# Designing a minibinder for a putative Fis-like DNA-binding protein

A tyrosine sits on a helix at the heart of our site, with hydrophobic side chains on one side and a largely polar loop on the other. It belongs to our target, a putative Fis-like DNA-binding protein from Gammaproteobacteria.

Here is the target: MDVPSFEQEQSGEPASSGNLASGCVLAESVRNALDQYFETLDGQSSHDLYALVMNEVERPLLACVLERCNGNQSRAAALLGLNRATLRKKLRAHGLISENGHGNGNGAQR

And here is our 90-residue starting minibinder: SKKELEKIQKEMLRLTKEILEKLLNPSKRATKEEYLKKAEELIKLAKKGGFKLLENIFKKAKEVIKKGDFFLLYAYALKAYNIEEEIFNQ

Structure prediction before any mutation:
Amino acid sequence: MDVPSFEQEQSGEPASSGNLASGCVLAESVRNALDQYFETLDGQSSHDLYALVMNEVERPLLACVLERCNGNQSRAAALLGLNRATLRKKLRAHGLISENGHGNGNGAQR
Amino acid sequence: SKKELEKIQKEMLRLTKEILEKLLNPSKRATKEEYLKKAEELIKLAKKGGFKLLENIFKKAKEVIKKGDFFLLYAYALKAYNIEEEIFNQ
């Protein structure tokens, strides 16, 4: 299994910071982003973090899959396991298609 | 003057809060260029008001905008907003 070794653990795995995401690239990426986030805040309060994280993950997920499907929303929905209406709503919310349901830069795919 | 300083402070709070609101709501997400313009204005206001700490935070915010790291931008903007609230309510 290449996923665990694919994490390419760093010498920055100190006892003080924990290695929660070791062995998984996706999990490590989330951990690293959150570590930077909290380091930047330096103990200041945070709110709406769940929505913030999910929005930042959802946008590239939808964009990448839609691109792989050549802008075909029906194919993208099937690949993602979402119904088409749900996908379209999410795509509009992230500005990945126009308000009238057309794809950005390629015209309508459906 | 003290009146000009109050105007600078209010504008900084408004712009910083606007960045946070736009980042949190995907349907209101601004473009990279729009975020850069807001960061540049905040840097100018911070310089004019003598707010060195905030100036440095917004300079770092500008760097992460250029990289397209809008998640980390939220952290910098939130840090700045919290500091603004603390300092400007003295």

Every structure and binding outcome we discuss is computed; none is measured.

That tyrosine is Y37, and the binder's fourth helix meets it with F71, Y74 and A75. Binder F71 also reaches target A33, L34, L49, L52, V53 and E56, while L78, K79 and N82 face the region around the target's loop. Elsewhere, binder L24 on the first helix rests against target D48 and L52, and the following loop presents P26, S27 and R29.

(1) Once L72I/L78M is made, the predicted interaction with the target is stronger than at the start. I72 keeps the leucine's contact with target Q36 and adds Y37, while M78 trades target L41 and S46 for H47. Nearby, binder K79 exchanges a hydrogen bond to the backbone of target T40 for a salt bridge with D42. Both packing and charge pairing may help, though we cannot credit either mutation separately. This variant becomes the current lead, on which we now build.

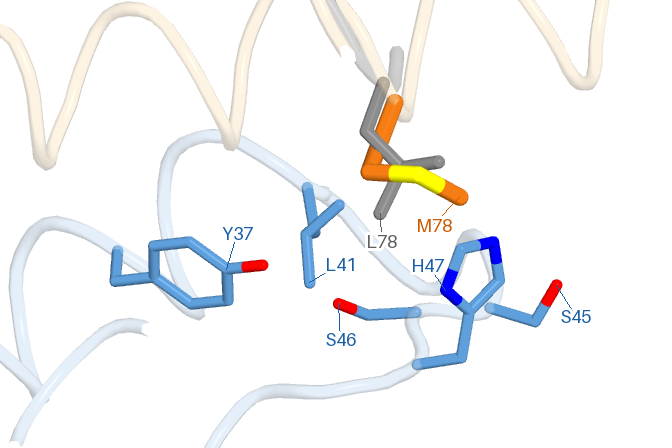
L78M near target L41, S46 and H47, with the old side chain gray, the new one orange and target residues blue. Each close-up shows one of several predicted models, with close polar atoms joined by dashes; the discussion ignores those that don't recur across predictions.

(2) In this binder, F71Q/M78N sharply reduces predicted binding. Of the broad patch covered by the phenylalanine, glutamine retains only target L52. N78 adds hydrogen bonds to the backbone of target S45 and H47, but these apparently cannot make up for taking a ring off a hydrophobic surface.

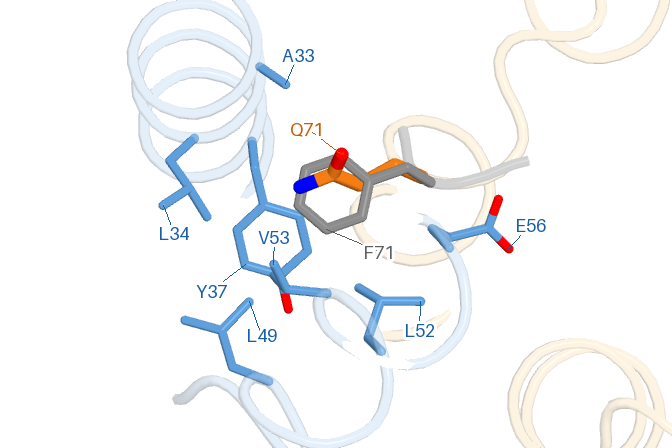
F71Q among target A33, L34, Y37, L49, L52 and V53.

(3) For L24F/F71Y, the computed verdict is strongly detrimental. In the current lead, both L24 and F71 touch target L52. The variant cannot be placed reliably, so we have no new contacts to explain the result. Extra bulk at 24 or a buried hydroxyl at 71 could be responsible.

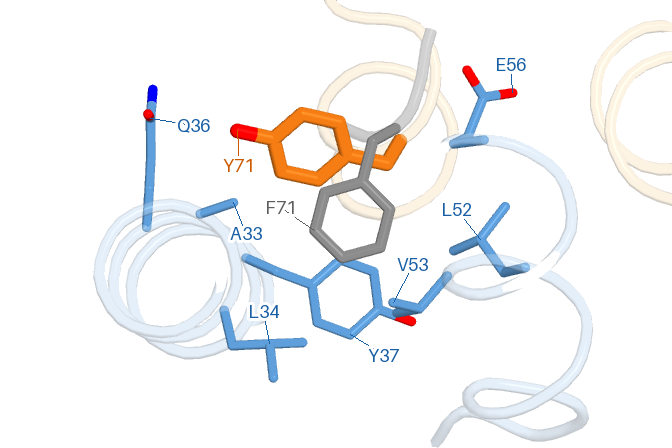
F71Y beside target L34, Y37, L52 and V53.

(4) Once L24Q/I72Q is made, the modelled interaction is undermined. Q24 hydrogen-bonds to target D48 but lets go of L52. Q72 hydrogen-bonds to target T40 and the backbone of A33 but leaves Y37, and binder K79 loses its salt bridge. Polar groups must shed water to pair up, so the new bonds may not repay the lost packing.

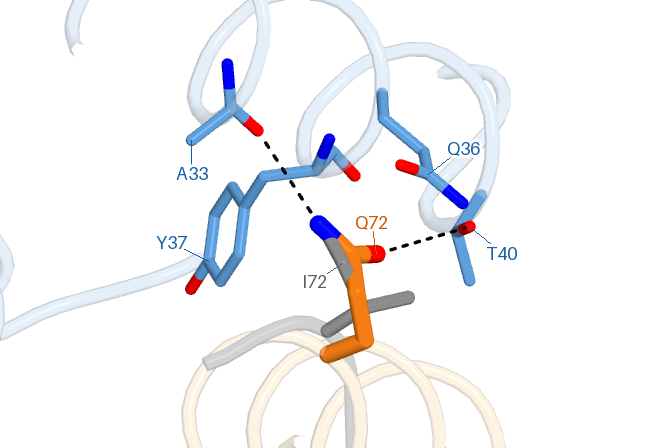
I72Q with target A33, Q36, Y37 and T40.

(5) In this binder, F71R/I72V is expected to reduce binding greatly. No dependable arrangement of the complex emerges, so we reason from the current lead. Arginine would bring a charge into the mostly hydrophobic patch under F71, and valine would shorten the side chain that reaches target Q36 and Y37.

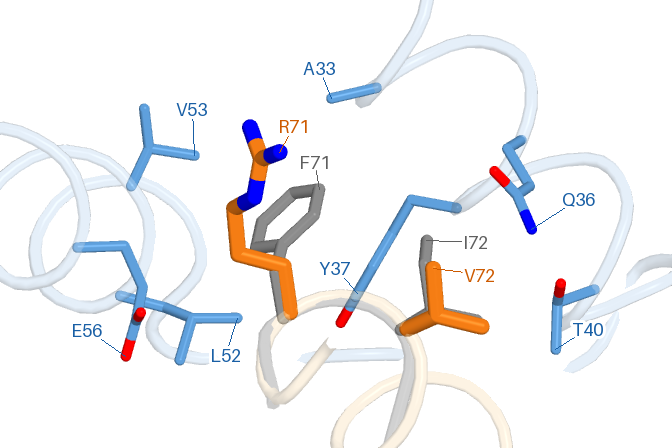
F71R/I72V laid onto the earlier design's pose, near target Q36, Y37, L52 and V53.

(6) For I72P/A75F, the prediction is heavily unfavorable. Both original residues lie against target Y37, and where their replacements would sit is uncertain. Proline lacks the amide hydrogen that helical bonding relies on, while phenylalanine needs far more room than alanine. Either could unseat the fourth helix.

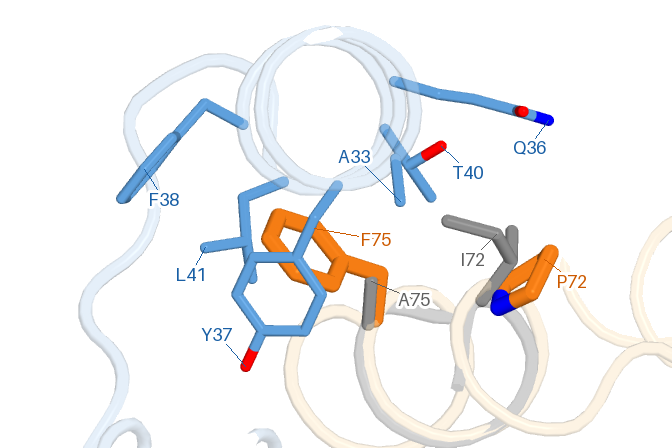
I72P/A75F overlaid on the earlier design's pose, beside target Q36, Y37 and T40.

(7) Once A75I/Y76T is made, the predicted interaction is severely undermined. In the current lead, A75 tucks against target Y37 and T40, and Y76 also leans on T40. The variant yields no trustworthy contacts. Isoleucine may crowd the alanine's space, and two adjacent beta-branched residues may make the helix less stable.

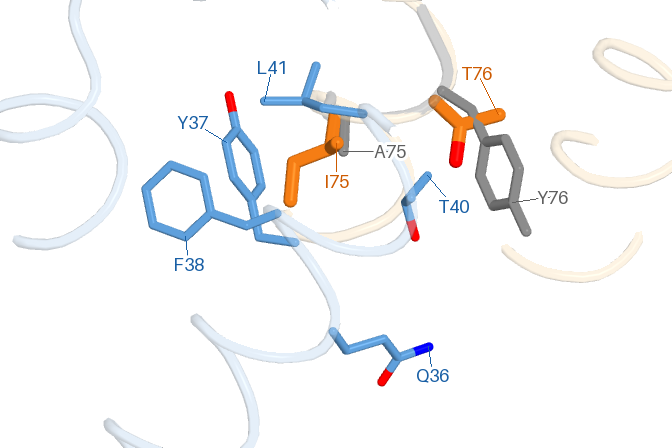
A75I/Y76T placed on the earlier design's pose, by target Y37, T40 and L41.

(8) In this binder, S27D/I72Q reduces computed binding. Position 27 keeps its hydrogen bond to target A93, which runs between backbones and so needs no particular side chain. Q72 again gives up target Y37 and hydrogen-bonds to T40, and binder K79 again parts from target D42. The repetition casts suspicion on I72Q, although neither variant tests it alone.

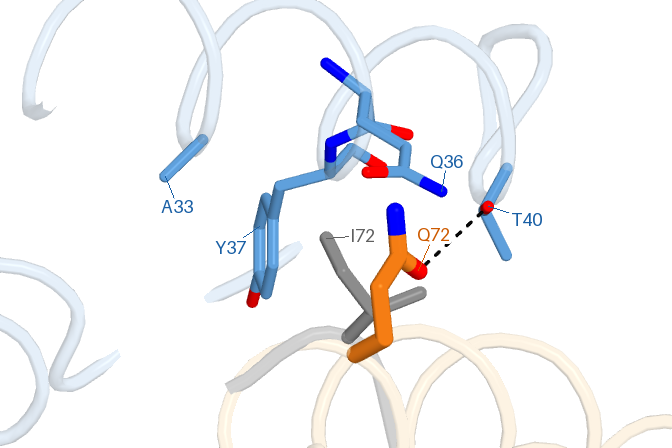
I72Q facing target A33, Q36, Y37 and T40.

(9) For L23V/F71W, the modelled verdict is detrimental. Position 23, on the first helix, only grazes the target with either side chain. W71 holds on to target A33, L34 and Y37 but loses L49, L52, V53 and E56. The larger ring thus reaches less of the patch, suggesting that shape matters here as well as hydrophobicity.

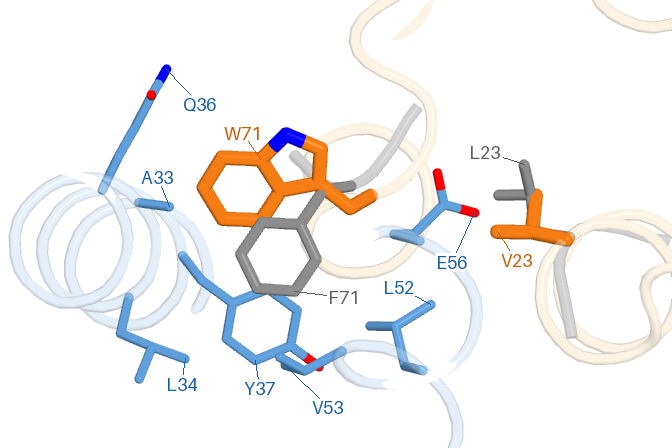
L23V/F71W with target A33, L34, Y37, L52 and E56.

(10) Once R29L/I72L is made, the interaction is predicted to weaken. L29 touches target R59 and R110, but the arginine's salt bridge with E56 is gone. Restoring leucine at 72 drops the contact with target Y37, and binder K79 loses D42. Removing a positive charge from beside target R59 seems insufficient to offset these losses.

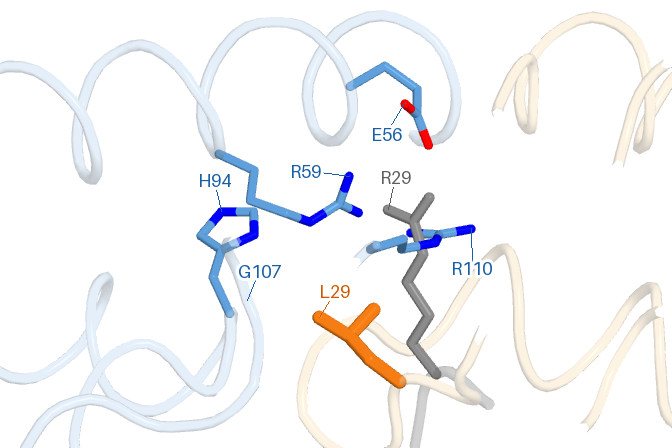
R29L near target E56, R59 and R110.

(11) In this binder, L24F/I72W cuts predicted binding steeply. Large rings replace the aliphatic side chains that meet target D48 and L52 at one position and Q36 and Y37 at the other. Crowding is plausible, but the binder's placement is too uncertain to confirm it.

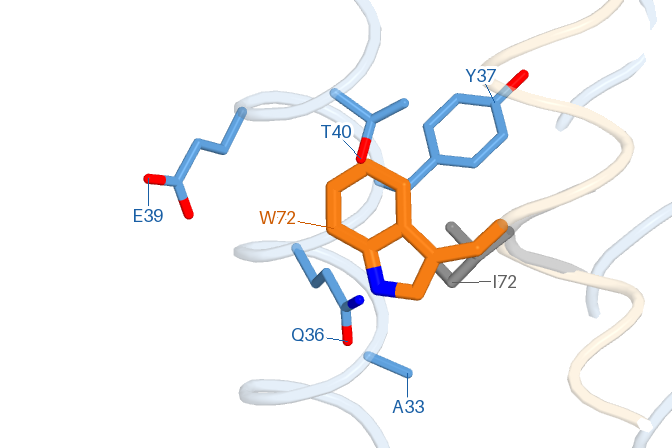
I72W superposed on the earlier design's pose, near target Q36, Y37 and T40.

(12) For L24Q/I83D, the computed result is a large setback. Q24 leaves target D48 and L52 and merely brushes H47. On the fourth helix, D83 hydrogen-bonds to target Q44, which the isoleucine hardly reaches, but binder K79 loses both D42 and Q44. Once more, a new hydrogen bond appears to be a poor exchange for packing and a salt bridge.

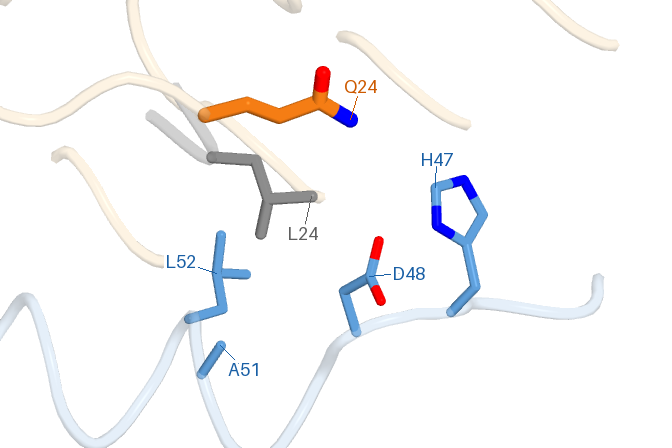
L24Q alongside target H47, D48, A51 and L52.

(13) Once R29Q/A75N is made, the modelled interaction is much weaker. With no credible bound structure, we can only infer why. Glutamine lacks the charge that pairs R29 with target E56, and asparagine would push a larger, polar group into the alanine's spot against target Y37 and T40.

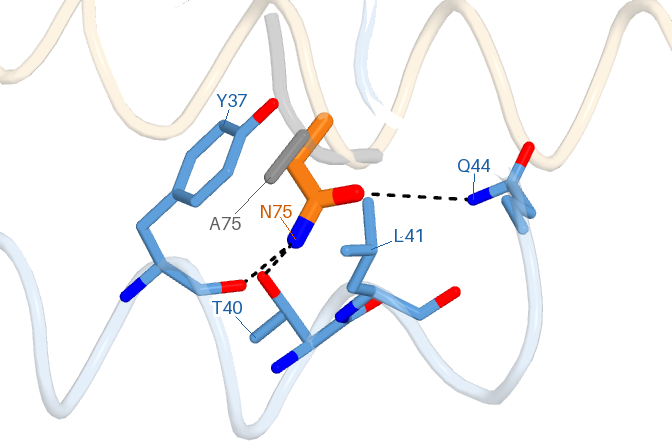
A75N among target Y37, T40, L41 and Q44.

(14) In this binder, R29F/A75I greatly reduces expected binding. The same salt bridge and the same small side chain are removed, and again the complex is unresolved. Every enlargement of A75, polar or hydrophobic, accompanies a large predicted loss. That points to limited room, though a second mutation is always present.

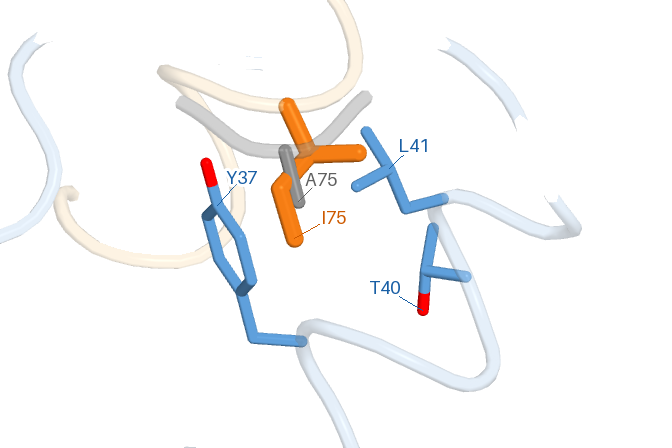
A75I next to target Y37, T40 and L41.

(15) For L23V/P26S, the predicted verdict is beneficial. In the binder's loop, S26 preserves the proline's packing against target N55 and H94 and adds hydrogen bonds to R59 and H94. V23 still only skims target L52, while binder M78 picks up target S46. A small hydroxyl-bearing residue plausibly suits this polar corner, although the valine's contribution is not separated out. We carry both mutations into the new current lead.

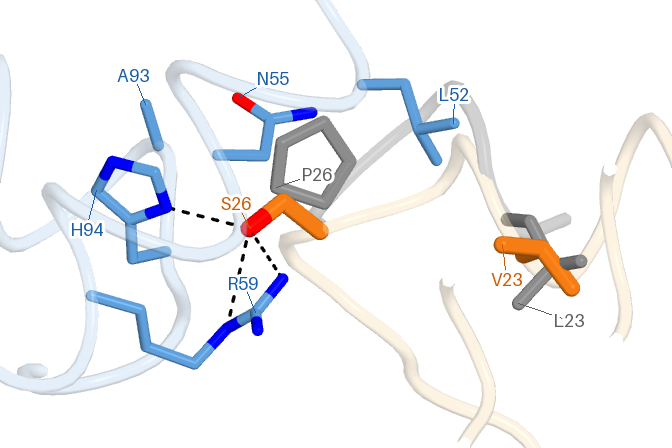
L23V/P26S with target L52, N55, R59 and H94.

(16) Once S26Y/K79H is made, the computed interaction is weaker than in that new lead. Y26 lies against target N55, A93 and H94 without the serine's hydrogen bonds. H79 contacts target L41, D42 and Q44 and hydrogen-bonds to the backbone of T40, but the salt bridge disappears, as we would expect for a mostly neutral histidine. Here, added packing seems unable to replace well-matched polar partners.

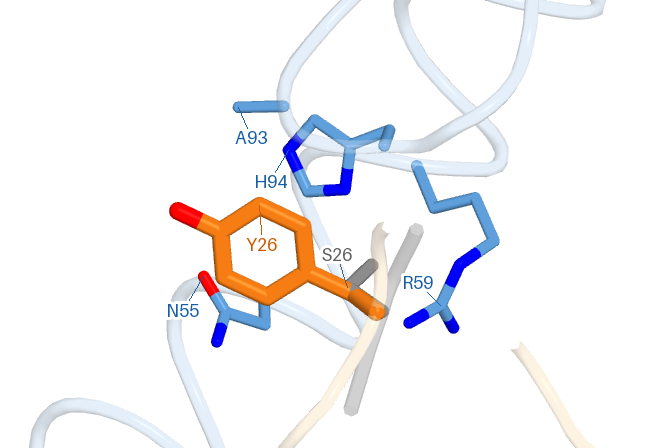
S26Y beside target N55, R59, A93 and H94.

Our best design overall is therefore variant 15, which carries L23V/P26S/L72I/L78M. It is predicted to bind better than the starting design, with a confidently modelled interface.

Here is its sequence: SKKELEKIQKEMLRLTKEILEKVLNSSKRATKEEYLKKAEELIKLAKKGGFKLLENIFKKAKEVIKKGDFFILYAYAMKAYNIEEEIFNQ

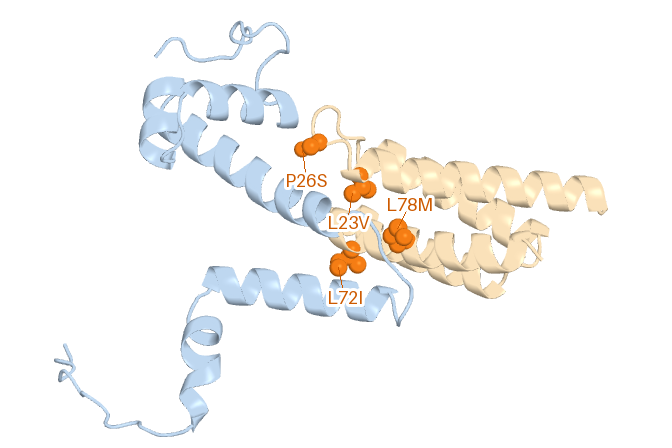
The whole final complex, with the target pale blue, the binder pale orange and the side chains of L23V/P26S/L72I/L78M as orange spheres.

So what does this target want from a binder? At the center, the predictions favor fitted hydrophobic packing: phenylalanine at 71 across the patch that includes target L34, Y37, L52 and V53, isoleucine at 72 and a small alanine at 75 against Y37, and leucine at 24 on L52. Binder Y74 also spans target Y37 and L52, though no variant tests it.

Around the rim, they favor specific polar partners: serine at 26 for target R59 and H94, arginine at 29 for E56, and lysine at 79 for D42, with methionine at 78 along the target's loop. Since the mutations come in pairs, each preference remains an inference. The predictions argue against replacing F71 even with another aromatic, enlarging A75, putting proline in the fourth helix, placing glutamine or large rings at 24 or 72, and giving up either salt bridge.